# A nanobody against a DUF3168 domain-containing protein, edit by edit

The surface this nanobody covers on its target, a DUF3168 domain-containing protein, is a helical patch rich in small side chains, with an exposed proline and an adjoining glycine-proline loop.

Target: MSHIADADPIPAAIAHLSADPELTAKLGGPGRVGAAHRPPYPRLRVRPAVGGTEDLRTHRVGVPLRLEALDSLERPVGEERLKRIIHLALAVLAALPEIPLEPGEPIITEVTSSGGGPVPEADGRLRWIGNALIAAHPG

Starting nanobody: QLQLVESGGGLVQAGGSLRLSCTASGSFLIMGWFRQGPGKEREFVAVINVATGSTYYVDSVKGRFTISRDNAKNTLYLQMNSLKSEDTAVYYCAAISPSYLEPVYWGKGTRVTVSS

A model of the two together, with the target as the first chain:
């Protein structure tokens, strides 16, 4: 019997982002995708955003994700590279409905993205924001 | 077993070929090769998505280097052809596990020297 907890797409999204070769290259190495905002930079921060949906009868979820390409204060990679990181990340997520996922991972039925852009941090570092909404249900 | 072990480095003349190997234990999401030349920062060379076989290369090695993996042997390869003196570096194998929150694993490196 499927359970709505098995519908959570976030671990699968992070795994696929972490495994993309071009995104890994633009990030400067593996291990740079997750929830953290700490060195090494650049990194891709992925967090759930508010406004998600859960249908307990059908076990379907809509999960909004906020993506942030974070830069170094001391050795910044710059706006163009941060933008490329976000564009690659959104492309990875957009392809998820077409990819057979591992057993135990959710079925992702749709991914839509919406605008973002450059946003300064409080300490003056630039970041680039992207947003995605992932529709999923248990596998 | 959290080890990546590189081999196959050595001295080679410009224009020559060399194949690096990286034997790994465990399951990984992505594996790749990085290199650090004398007095330089470590730089990306090539990566492969373990599940799909999709690859990506730094521009300076495209057409000359090929990354591949033998799943049965859990071994990553880097075939290096048409070597140039600029390719002289210590080459490192790197990988992350499917858990993505575990540390990045790095090998100890294997030295490649390209003489003219």
């Amino acid at each position: 019997m499927s359970h709505i907890a098995d519908a959570d797409p976030i671990p699968a999204a992070i795994a696929h982002l972490s495994a993309d070769p071009e995104l890994t290259a633009k990030l400067g190495g593996p291990g740079r995708v997750g929830a953290a905002h700490r060195p090494p930079y650049p990194r891709l921060r992925v967090r759930p955003a508010v406004g998600g949906t859960e249908d307990l009868r059908t076990h379907r979820v809509g999960v909004p994700l906020r993506l942030e390409a974070l830069d170094s204060l001391e050795r910044p990679v710059g706006e163009e590279r941060l933008k490329r990181i976000i564009h690659l990340a959104l492309a990875v997520l957009a392809a998820l409905p077409e990819i057979p996922l591992e057993p135990g991972e959710p079925i992702i039925t749709e991914v839509t993205s919406s605008g973002g852009g450059p946003v300064p941090e409080a300490d003056g570092r630039l970041r680039w924001i992207g947003n995605a909404l992932i529709a999923a249900h248990p596998g | 077993q959290l080890q990546l072990v590189e081999s196959g480095g050595g001295l080679v003349q410009a224009g020559g070929s060399l194949r690096l190997s990286c034997t790994a234990s465990g399951s990984f999401l992505i594996m790749g090769w990085f290199r650090q030349g004398p007095g330089k920062e470590r730089e990306f060379v090539a990566v492969i998505n373990v599940a799909t076989g999709s690859t990506y290369y730094v521009d300076s090695v495209k057409g000359r280097f090929t990354i591949s993996r033998d799943n049965a042997k859990n071994t990553l390869y880097l075939q290096m052809n048409s070597l140039k003196s600029e390719d002289t570096a210590v080459y490192y194998c790197a990988a992350i596990s499917p858990s993505y929150l575990e540390p990045v694993y790095w090998g100890k490196g294997t030295r490649v020297t390209v003489s003219s």

All structures and binding effects here are computed, and none has been measured. Numbering runs sequentially along each chain, without an antibody scheme. Each candidate is made from the baseline, the best design so far, and its edits carry forward only if it becomes the new baseline.

## CDR2 and the edge of the helical patch

The first candidate is Thr55Trp, at a binder threonine that only grazes target Pro21. Swapping in tryptophan is predicted to leave a much weaker binder. No reliable pose emerges, possibly because the large ring cannot fit without disturbing CDR2.

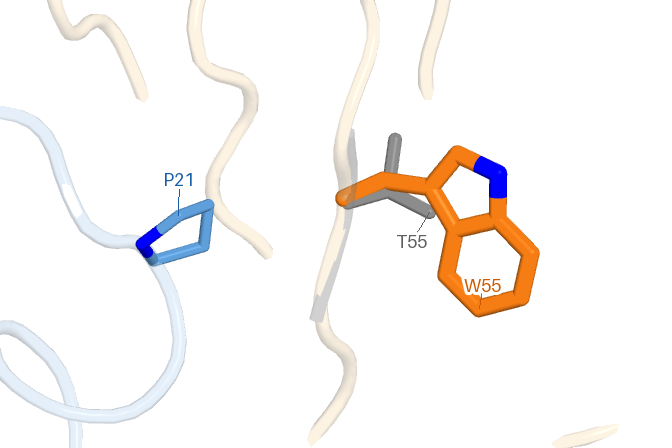
Thr55Trp overlaid on the baseline pose near target Pro21, with the old side chain gray, the new one orange and target residues blue. The close-ups each come from a single predicted structure, whose polar contacts are dashed; the description keeps to bonds found in a majority of the models.

Ser54Leu changes the neighboring serine, which also just brushes target Pro21. This candidate is expected to underperform the baseline by a wide margin. Its placement on the target is uncertain, and leucine may need more room than this turn offers.

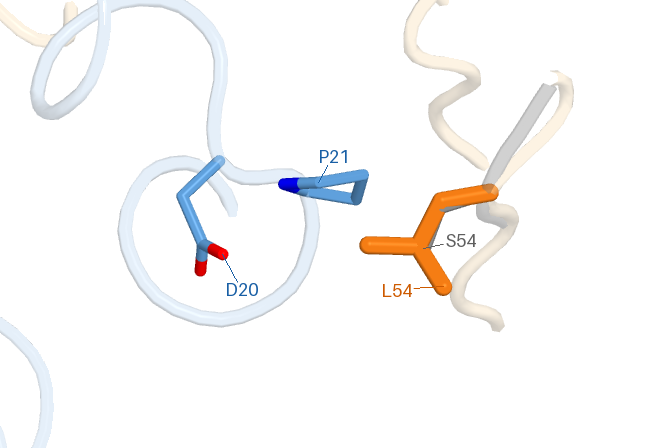
Ser54Leu overlaid on the baseline pose, with target Asp20 and Pro21.

Ala51Lys replaces an alanine with no lasting target contact. In predicted binding, it is a large improvement and becomes the baseline. The lysine forms a salt bridge with target Glu102, so its length and charge probably add an anchor on a loop beyond the helices.

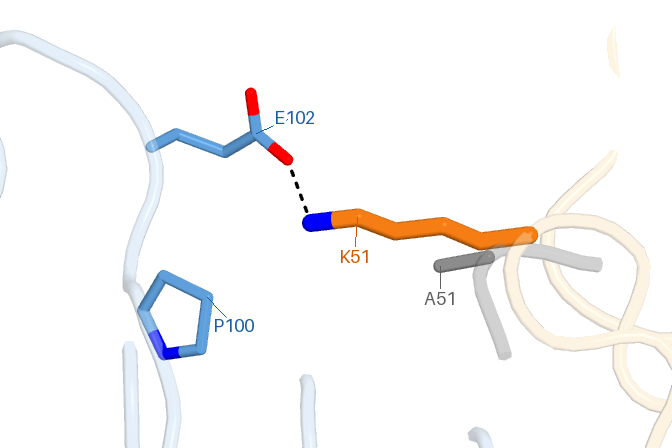
Ala51Lys, with target Pro100 and Glu102.

## CDR1 and CDR3 along the helix

Leu29Gly removes a side chain that rests against target Ser18 and Ala19. The swap is predicted to weaken binding greatly. No convincing complex forms, plausibly because glycine both gives up nonpolar packing and loosens CDR1.

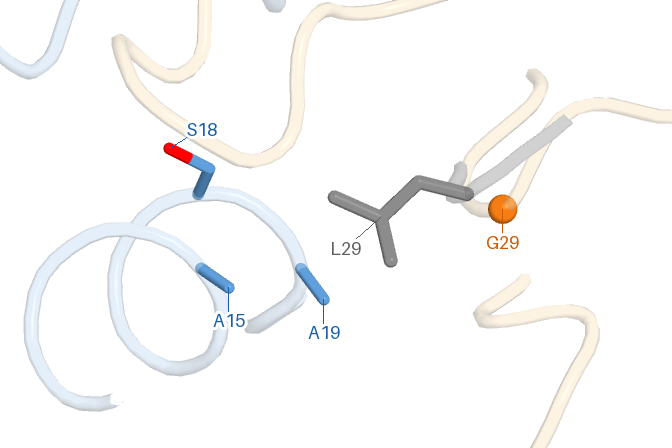
Leu29Gly overlaid on the baseline pose, with target Ala15, Ser18 and Ala19.

Ile30Thr/Leu101Pro changes an isoleucine lying on target Ala19 and Thr24 and a leucine lying on target Ile14 and Ala15. The pair is computed to fall far short of the baseline, and it has no dependable pose. Lost hydrophobic surface or a proline-distorted CDR3 could be responsible, but the two edits cannot be separated.

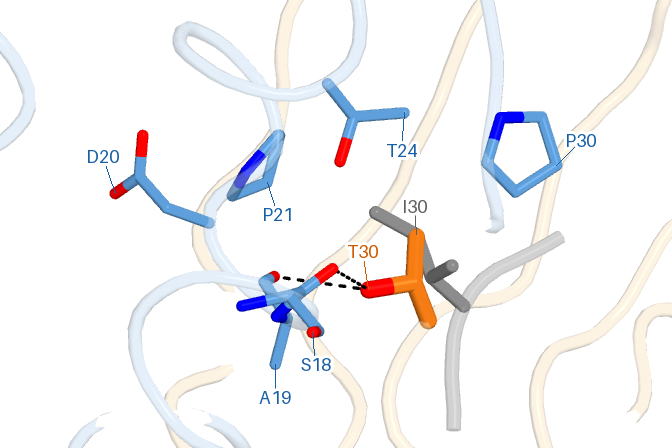
Ile30Thr, with target residues including Ala19, Thr24 and Pro30.

Glu102Asp shortens the binder's own Glu102, which forms salt bridges with target Arg38 and Arg43. For modelled binding, this is a step backward. Aspartate holds no steady contact, although binder Tyr100 picks up target Ile14. Since the charge is unchanged, reach is the likely problem.

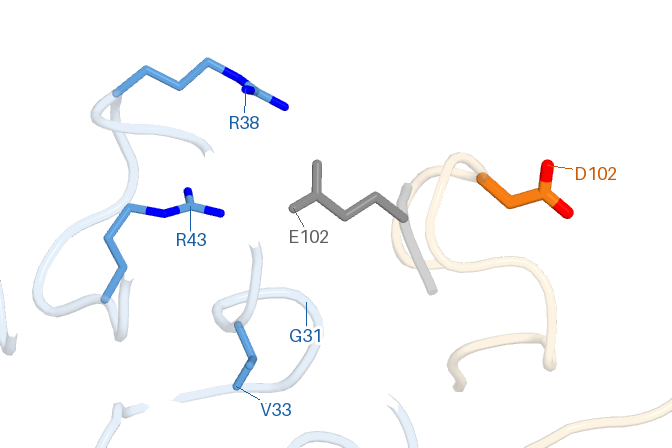
Binder Glu102Asp, with target Gly31, Val33, Arg38 and Arg43.

Ile30Ala trims the isoleucine that touches target Ala19 and Thr24. Alanine is predicted to make a stronger binder, and it joins Lys51 in the baseline.

Ala30 keeps only the Ala19 contact. Elsewhere, binder Lys51 gains a hydrogen bond to the backbone of target Pro100, while binder Tyr100 and Trp106 settle against target Ile14 and Pro30, respectively. Binder Leu29 loses target Ser18, and binder Glu102 loses target Arg43. These scattered changes suggest that the smaller side chain lets the nanobody seat itself a little differently.

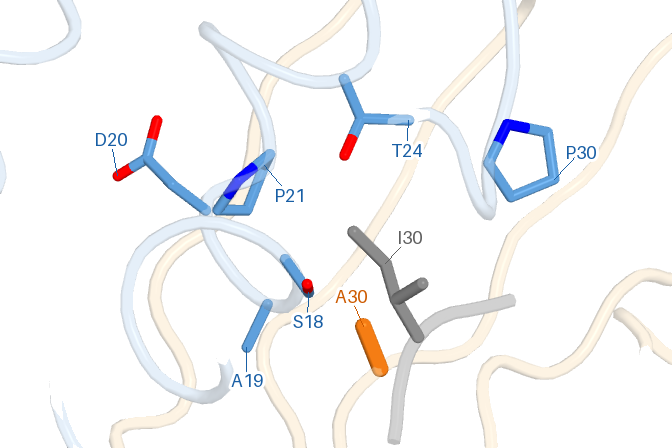
Ile30Ala, with target residues including Ala19, Thr24 and Pro30.

## The face over target Pro21 and Pro30

Tyr56Thr/Ile96Tyr alters the cover over both prolines. Binder Tyr56 lies across target Pro21, Glu22 and Ala25 and hydrogen-bonds to Lys26, while binder Ile96 meets target Ser18 and Pro30. The candidate is expected to trail the baseline badly, and it cannot be placed with confidence. Threonine may leave a gap, the new tyrosine may crowd its site, or both.

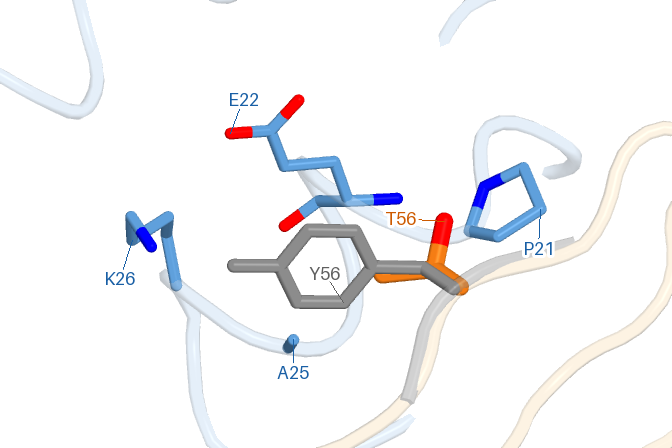
Tyr56Thr overlaid on the baseline pose, with target Pro21, Glu22, Ala25 and Lys26.

Asn49Met replaces an asparagine that touches target Ala19 and Pro21 and hydrogen-bonds to the Ala19 backbone. In predicted binding, it is a large step back, with no well-defined pose. Methionine cannot donate that hydrogen bond, which probably helps align CDR2 on the helix end.

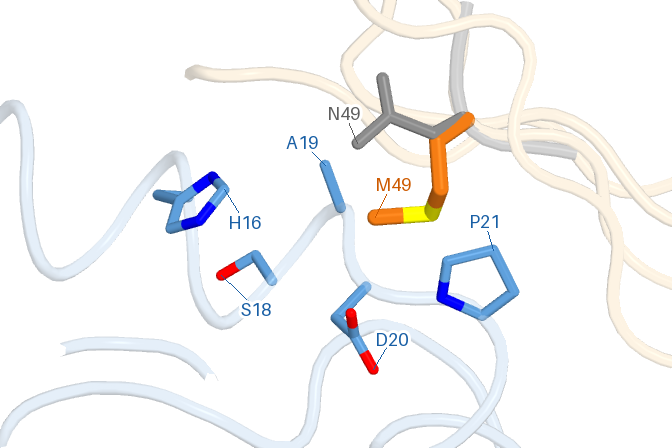
Asn49Met overlaid on the baseline pose, with target residues including Ala19 and Pro21.

Tyr100His/Val104Leu edits two CDR3 residues, the tyrosine against target Ile14 and the valine against target Pro30. Together the swaps are predicted to leave a far weaker binder. The pose is unresolved, so contacts cannot show whether the more polar histidine or the longer leucine matters more.

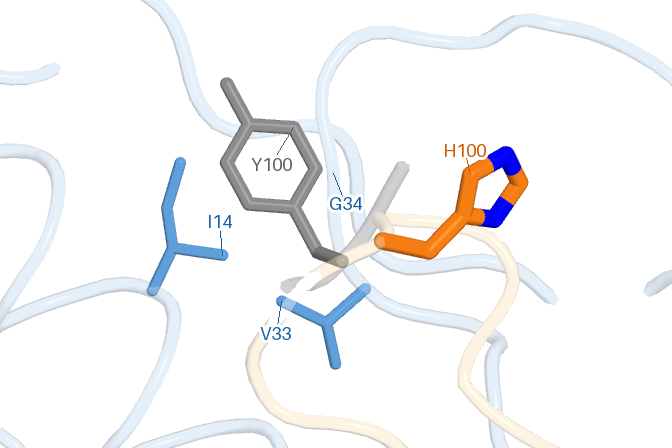
Tyr100His overlaid on the baseline pose, with target Ile14, Val33 and Gly34.

Tyr56Arg changes only the tyrosine spanning target Pro21, Glu22, Ala25 and Lys26. It is computed to underperform the baseline severely, and no trustworthy pose results. Arginine could in principle pair with target Glu22, but a flat aromatic ring seems to suit the proline and alanine better, and target Lys26 may repel the charge.

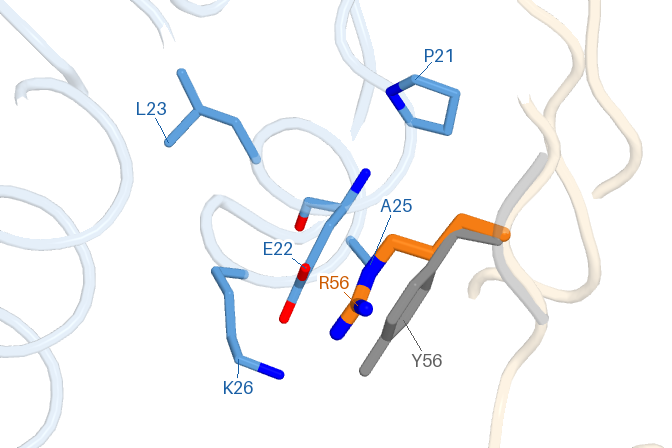
Tyr56Arg overlaid on the baseline pose, with target residues including Pro21, Glu22, Ala25 and Lys26.

## The acidic loop and the central patch

Lys51Val replaces the lysine that lies along target Ile99, Pro100 and Glu102, bonding to the Pro100 backbone and pairing with the glutamate. Predicted binding takes a large step backward. Valine only skims the same residues, which supports the idea that this site needs reach and positive charge.

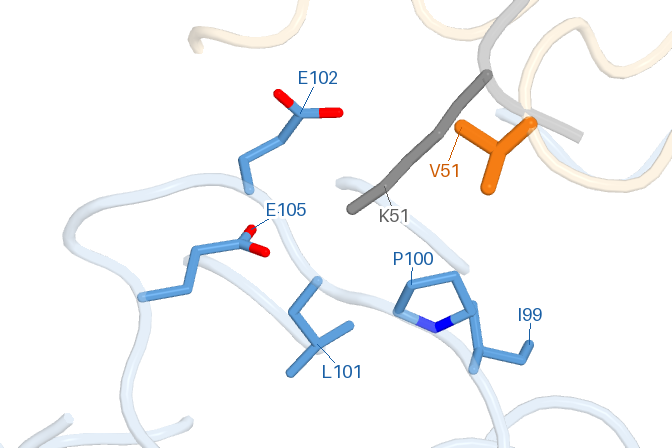
Lys51Val, with target residues including Ile99, Pro100, Glu102 and Glu105.

Val47Lys/Ser54Asp changes a valine that presses on target Pro21 and a serine that grazes it. Swapping in both is expected to weaken binding sharply. No settled pose is found, perhaps because burying charge beside a proline is costly, though neither edit can be blamed alone.

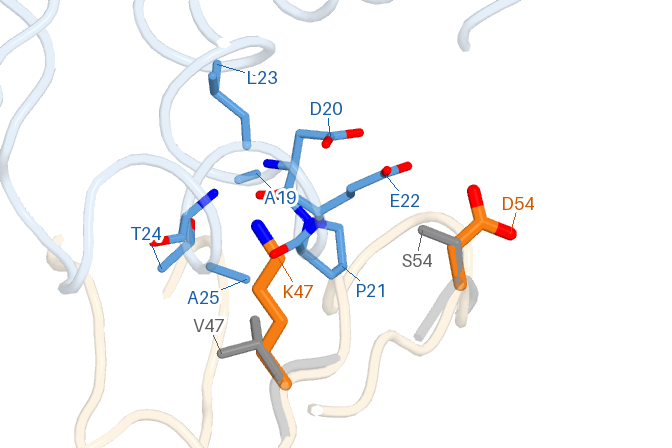
Val47Lys/Ser54Asp overlaid on the baseline pose, with target Ala19 through Ala25.

Ile96Thr puts a smaller, polar residue where isoleucine contacts target Ser18 and Pro30. The candidate is predicted to lag far behind the baseline. Threonine makes only glancing contact with target Ser18, Pro30 and Gly31, and binder Tyr100 loses target Ile14. Binder Glu102 gains packing against target Val33 and a hydrogen bond to the Gly34 backbone, apparently too little to replace the hydrophobic contact.

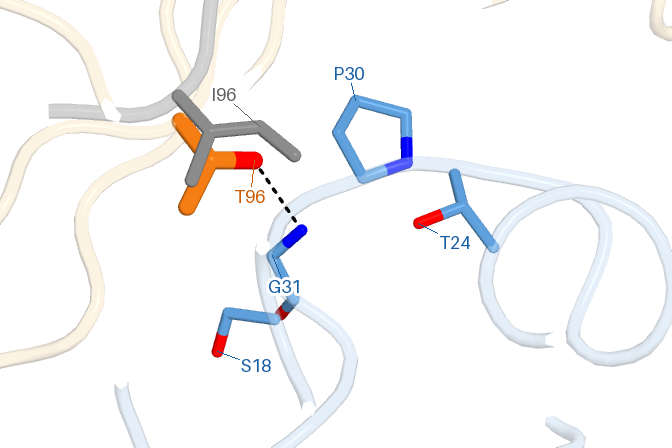
Ile96Thr, with target Ser18, Thr24, Pro30 and Gly31.

Thr52Ser removes a methyl group from a threonine resting on target Ile99. In modelled binding, this is a major loss. Serine has no persistent contact, although binder Tyr100 now reaches target Pro11. The methyl probably supplies useful packing next to the Lys51 anchor.

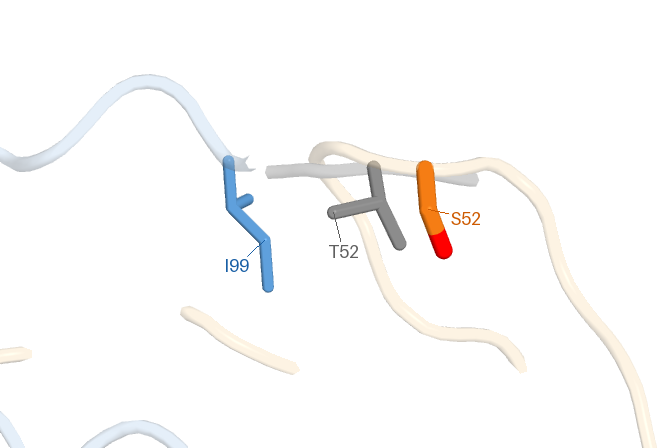
Thr52Ser, with target Ile99.

Ser54Ala/Ser97Thr changes one serine that brushes target Pro21 and another with no stable target contact. The swaps are predicted to give a stronger binder, and both enter the baseline. Ala54 still only grazes Pro21, Thr97 makes no steady contact, and binder Tyr100 loses target Ile14. The contacts do not explain the gain, and neither edit can be credited alone.

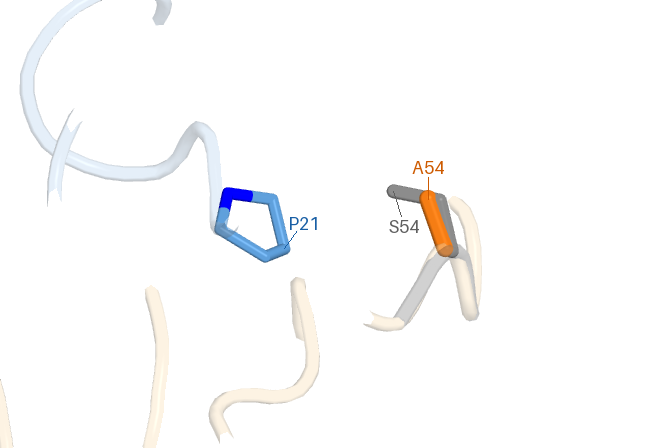
Ser54Ala, with target Pro21.

## The whole interface

The best design overall is Ile30Ala/Ala51Lys/Ser54Ala/Ser97Thr. It is predicted to bind far better than the starting nanobody, with a confidently modelled interface in which Lys51 pairs with both target Glu102 and Glu105.

Final nanobody: QLQLVESGGGLVQAGGSLRLSCTASGSFLAMGWFRQGPGKEREFVAVINVKTGATYYVDSVKGRFTISRDNAKNTLYLQMNSLKSEDTAVYYCAAITPSYLEPVYWGKGTRVTVSS

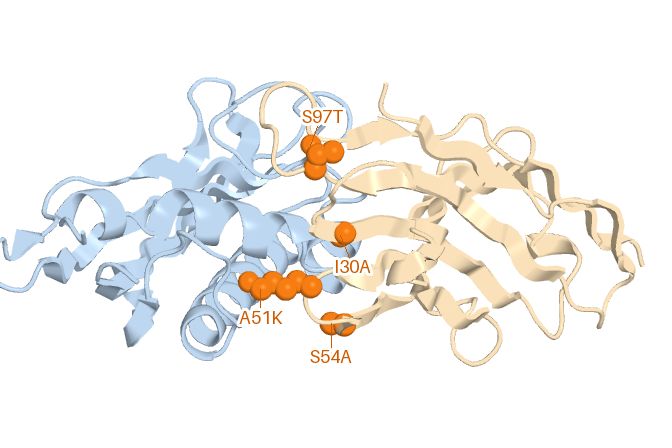
The final complex, with the target pale blue, the binder pale orange and the side chains that differ from the start as orange spheres.

The predictions favor close, largely nonpolar cover of the two central prolines: binder Val47 and an aromatic Tyr56 on target Pro21, and binder Phe34, Ile96, Val104 and Trp106 around target Pro30. At target Ala19, they favor a binder with hydrophobic Leu29, a small residue at 30 and the Asn49 amide for the backbone hydrogen bond.

At the rim, they favor long charged side chains on the binder, with lysine at 51 for the acidic loop and glutamate over aspartate at 102, along with threonine over serine at 52. They argue against bulk at binder positions 54 and 55, glycine at 29, threonine at 96 and, more tentatively, new charges around target Pro21.